Side-chain swaps in an antibody Fv against an Aliivibrio DUF559 protein

The target is a DUF559 domain-containing protein from Aliivibrio: MTLIYNKSKHKTLRQKLRSEVPTAERVLWNKLRRNQLNVKFRRQYGIGRYVCDFYNAEYKLVIELDGDSHFTPEAENYDAIRNEYMRNLGMSVLRFTNQDIMNNINGVIEFILIHIDQLKSE

The starting Fv: VH: QVQLQQWGAGLLKPSETLSLTCAVYGGSIRGYSLSWIRQPPGKGLEWIGEIFASGSTNYNPSLKSRVTMSVDTSKNQFSLKVSSVTAADTAVYFCARADIITYKMDVWGKGTTVTVSS VL: QSVLTQPPSASGTPGQRVSISCSGSSSNIGATDVWWYQQLPGTAPKLLIFYTNKRPSGVPDRFSGSKSGTSASLAISGLRSEDEADYYCAANEVLTNALVFGTGTKVTVL

All structures and outcomes here are computed rather than measured, and real binding may differ.

1. The first mutant combines VH R30→I, VH A53→P and VL Y51→R, numbered sequentially along each chain. The VH residues make no lasting contact, while VL Y51 rests on target G46 and hydrogen-bonds to the backbone of target I47 and G48. Predicted affinity rises, and this mutant becomes the baseline. VL R51 bonds to the backbone of target G46 and G48, and the VH positions stay out of contact. Arginine suits backbone carbonyls, and proline may stiffen CDR-H2, but no single swap can be credited.

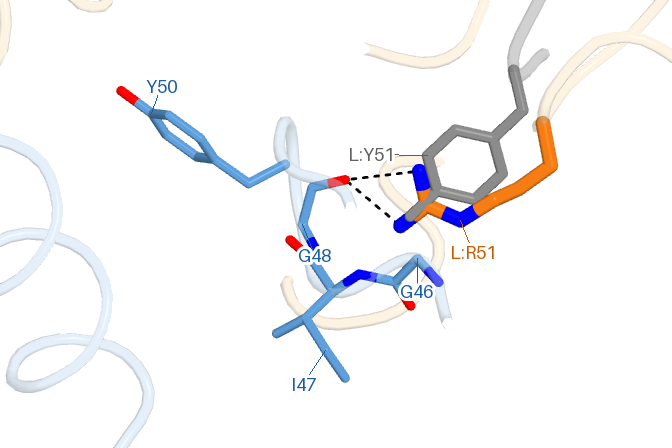
VL Y51→R, with the old side chain gray, the new one orange, and target G46, I47, G48 and Y50 blue. Here and below, any dashes link polar atoms that lie close in one sampled model; the text goes by what most predictions agree on, which may be fewer bonds.

2. Next come VL A31→D and VL K54→E. The alanine only grazes target V51, and the lysine has no regular partner. Predicted affinity rises, so both swaps join the baseline. VL D31 hydrogen-bonds to target Y78, VL E54 remains free, and VL R51 moves its packing from target G46 to Y45. A carboxylate pairs well with a tyrosine hydroxyl, though the added negative charge could also explain the gain.

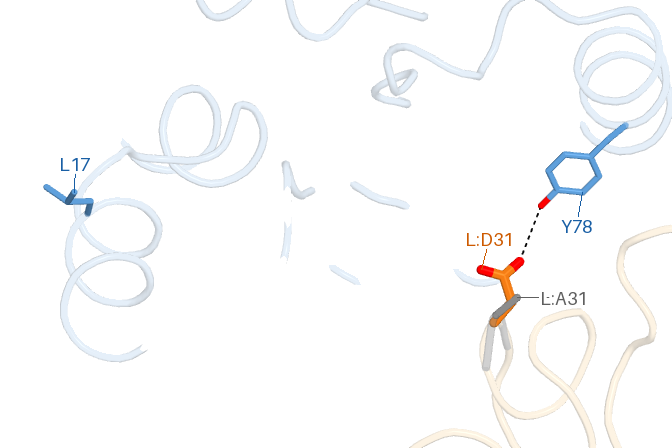
VL A31→D is shown with target L17 and Y78.

3. VH F52→R and VH S56→F both alter CDR-H2. The phenylalanine lies against N88 and L89 on a target helix, and the serine hydrogen-bonds to that same N88. Predicted affinity falls sharply, and the baseline stands. The mutant cannot be placed reliably on the target. Plausibly, a charge suits the leucine surface poorly, and a bulky ring cannot replace the serine's bond.

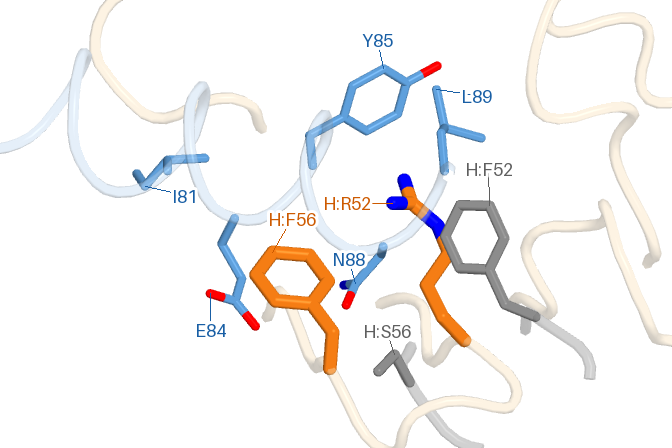
VH F52→R and VH S56→F appear with target Y85, N88 and L89.

4. This mutant pairs VH Y103→I with VL N97→D. In CDR-H3, the tyrosine covers target G48 and R49 and hydrogen-bonds to the latter. In CDR-L3, the asparagine bonds to target R49 and Y50 and leans on target Y50 and I81. The fall in predicted affinity is large, and neither swap is kept. No dependable binding geometry emerges. Isoleucine lacks the ring and hydroxyl, and aspartate lacks the amide donor, so either may disrupt the fit around target R49.

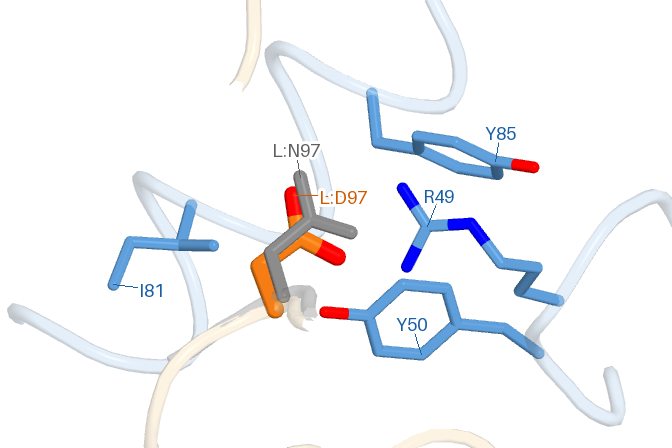
VL N97→D is overlaid on the baseline pose, with target R49, Y50, I81 and Y85.

5. The swaps are VH I100→F and VL V94→M. The isoleucine touches target L89 and pairs its backbone with target G48. The valine sits against target Y50 and Y78, its backbone bonding to the former. Predicted affinity falls steeply, leaving the baseline unchanged. VH F100 keeps the old contacts and adds a backbone bond to target Y85, but VL M94 loses target Y50, and VL D31 releases target Y78. The VL losses may outweigh the new bond, though either swap could be responsible.

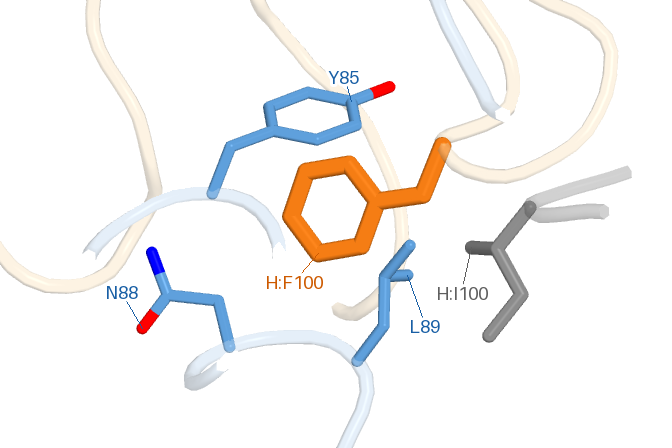
VH I100→F is drawn with target Y85, N88 and L89.

6. VH I101→Y accompanies VL N97→Y. The isoleucine bonds backbone to backbone with target G48, while the asparagine engages target R49, Y50 and I81. Predicted affinity falls far below the baseline, and the pair is dropped. The modelled complex is too uncertain to reveal contacts. Large rings may crowd a site where the backbones approach closely.

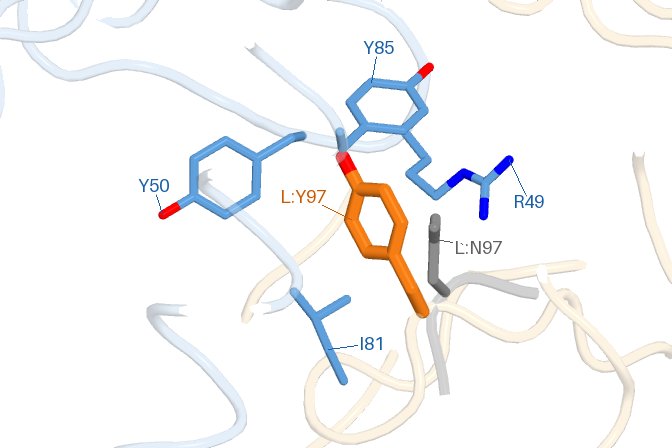
VL N97→Y appears with target R49, Y50, I81 and Y85.

7. This mutant carries VH S56→T, VL V94→W and VL N97→D. The serine bonds to target N88, the valine meets target Y50 and Y78, and the asparagine meets target R49, Y50 and I81. Predicted affinity falls heavily, so the baseline stays. In a shifted pose, VL W94 lies on target E74, A75 and Y78, VL D97 forms a salt bridge with target R49, and the VH I100 backbone bonds to target Y85. However, VH T56 has no partner, VH F52 leaves target N88 and L89, and VL D31 loses its bond. The local gains seem to cost CDR-H2 its hold on the helix.

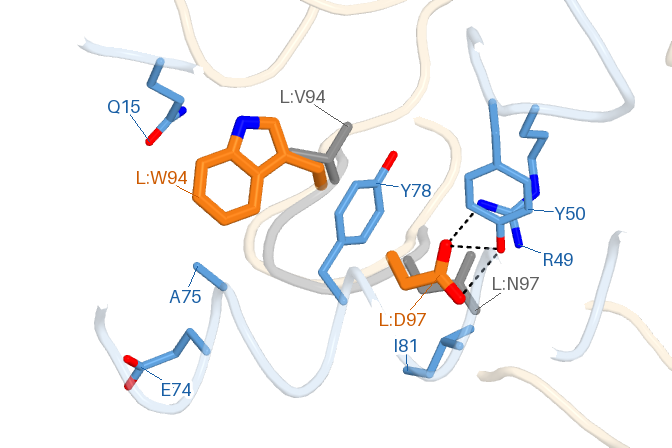
VL N97→D and VL V94→W are shown with target R49, Y50, E74, A75 and Y78, the baseline overlaid on the mutant's pose.

8. VH Y103→F and VL L99→E change residues that both press against target R49, the tyrosine also hydrogen-bonding to it. A large fall in predicted affinity follows, and both are discarded. With no trustworthy pose, there is no evidence of a new salt bridge. Losing the hydroxyl, or putting a charge where leucine supplied nonpolar packing, may spoil the arginine's pocket.

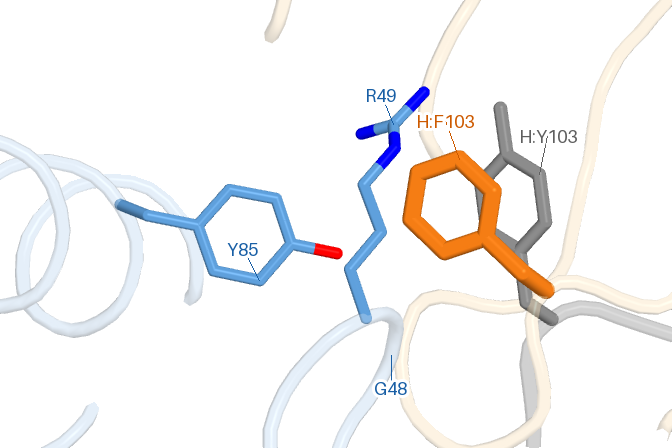
VH Y103→F is drawn with target G48, R49 and Y85.

9. Here VH S56→H joins VL R51→V and VL N97→Y. The serine bonds to target N88, the arginine to target Y45 and the G46 backbone, and the asparagine to target R49 and Y50. Predicted affinity falls sharply, and nothing is carried forward. The Fv's placement is uncertain. Valine cannot make the side-chain hydrogen bonds open to tyrosine or arginine, which may matter, but VL N97→Y is also shared with mutant 6.

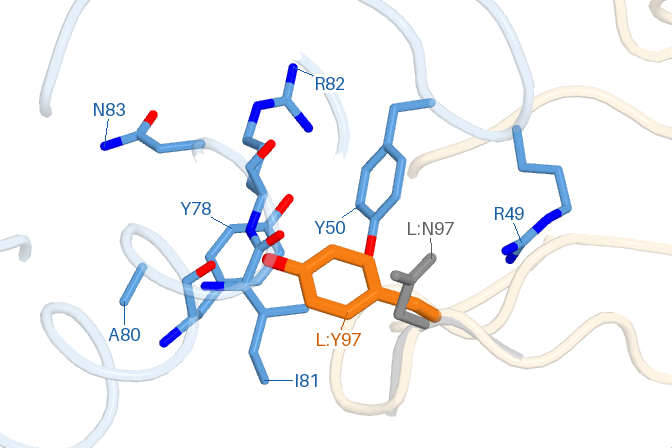
VL N97→Y is laid onto the baseline pose, with target R49, Y50, Y78 and I81.

10. The next pair is VH E50→M and VL T32→D. The glutamate forms a salt bridge with target R49, while the threonine just brushes target R49 and V51. The baseline holds, as predicted affinity falls a long way. No reliable complex is found. Methionine removes the arginine's countercharge, and an aspartate in CDR-L1 apparently cannot make up for it.

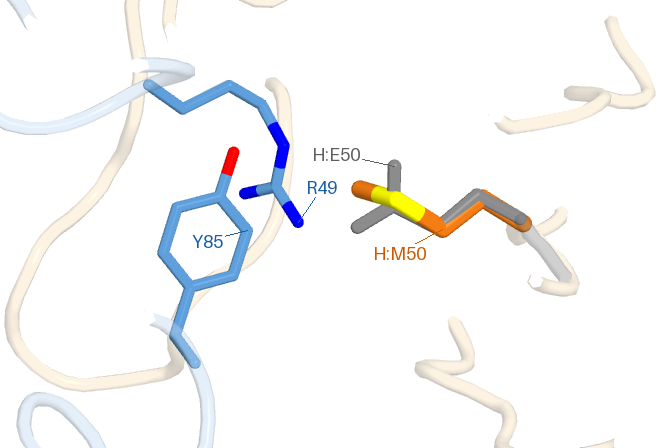
VH E50→M is overlaid on the baseline pose, with target R49 and Y85.

11. VH I100→L, VL R51→V and VL N92→Q come together. The isoleucine contacts target G48 and L89, and the arginine target Y45 and G46. The asparagine bonds to both backbone and side chain of target R49 and touches target Y50. Predicted affinity falls steeply, and the swaps are set aside. The new contacts cannot be read with confidence. Even altered branching or an extra methylene may upset a close fit, although losing VL R51 could be enough.

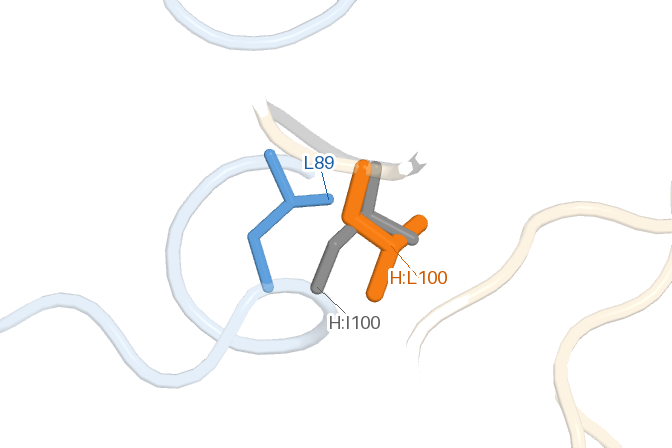
VH I100→L is laid onto the baseline pose beside target L89.

12. This mutant has VH K104→E, VL D31→S and VL N53→D. Of the old residues, only VL D31 has a stable contact, its bond to target Y78. Predicted affinity is essentially unchanged, and the baseline is retained. VL S31 merely skims target V51, and the new acids find no partner. The lost bond may be worth little, or the other swaps may offset it.

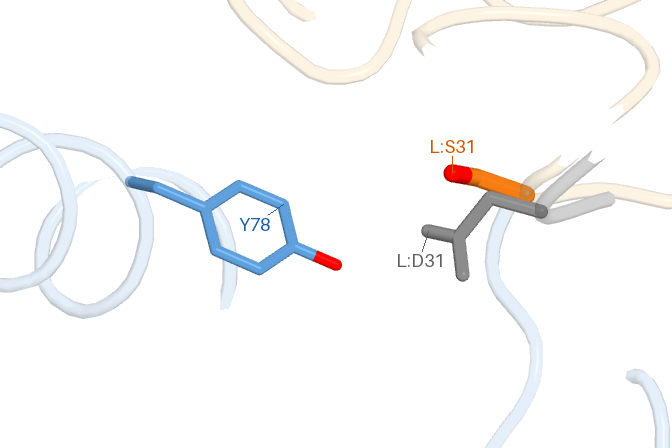
VL D31→S is shown with target Y78.

13. VH D99→E and VH K104→E alter CDR-H3 residues with no persistent target contact. Predicted affinity rises, and both enter the baseline. Neither glutamate engages the target. Elsewhere, VL N97 gains packing against target Y85, and VL D31 loses its bond to target Y78. These contacts do not clearly explain the gain, which may reflect loop shape or overall charge.

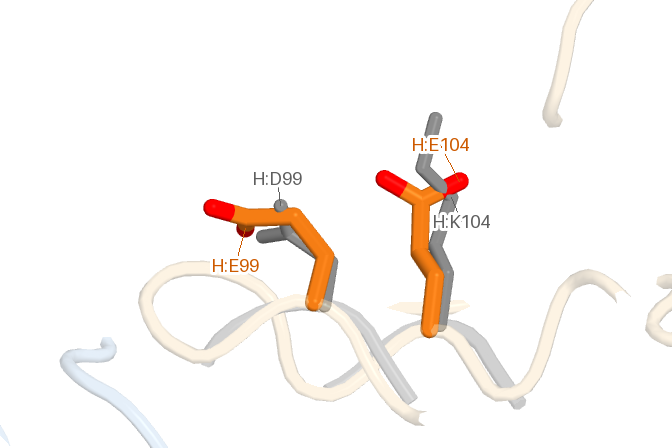
VH D99→E and VH K104→E are shown, with no target residue near enough to draw.

14. VH Y103→E is paired with VL N92→Y. Both old residues lie against target R49 and hydrogen-bond to it. Predicted affinity falls greatly, and neither swap is adopted. The binding mode is unresolved. Glutamate, like isoleucine and phenylalanine before it, cannot supply both ring and hydroxyl, and VL Y92 may be too large for its place.

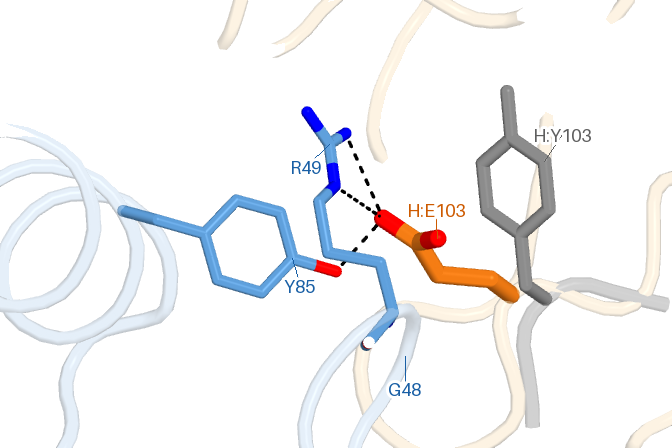
VH Y103→E appears with target G48, R49 and Y85.

The best design is mutant 13, with predicted affinity far above the start. It carries VH R30→I, A53→P, D99→E and K104→E, and VL A31→D, Y51→R and K54→E.

Its sequence: VH: QVQLQQWGAGLLKPSETLSLTCAVYGGSIIGYSLSWIRQPPGKGLEWIGEIFPSGSTNYNPSLKSRVTMSVDTSKNQFSLKVSSVTAADTAVYFCARAEIITYEMDVWGKGTTVTVSS VL: QSVLTQPPSASGTPGQRVSISCSGSSSNIGDTDVWWYQQLPGTAPKLLIFRTNERPSGVPDRFSGSKSGTSASLAISGLRSEDEADYYCAANEVLTNALVFGTGTKVTVL

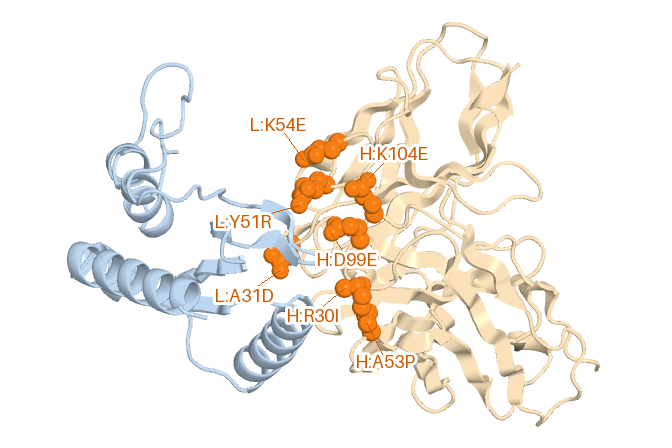
The whole final complex has the target pale blue, the binder pale orange, and side chains that differ from the start as orange spheres.

The predictions favor a binder that closely surrounds target R49: glutamate at VH 50 for the salt bridge, tyrosine at VH 103, small amides at VL 92 and 97, and nonpolar packing from VH W47 and VL L99. Nearby, the backbones of VH I100 and I101 pair with target G48, and a long hydrogen-bond donor, VL R51, reaches target Y45 and G46. Compact VL V94 fits against target Y50 and Y78. On the helix, an aromatic ring at VH 52 covers target Y85, N88 and L89, supported by the small hydroxyl side chain of VH S56.

Because the swaps come in groups, these preferences are inferences. The predictions argue against adding bulk at close contacts, placing extra acids directly around target R49, or removing its salt bridge. They favor preserving that core and varying its edges, where a more negative charge often accompanies higher predicted affinity.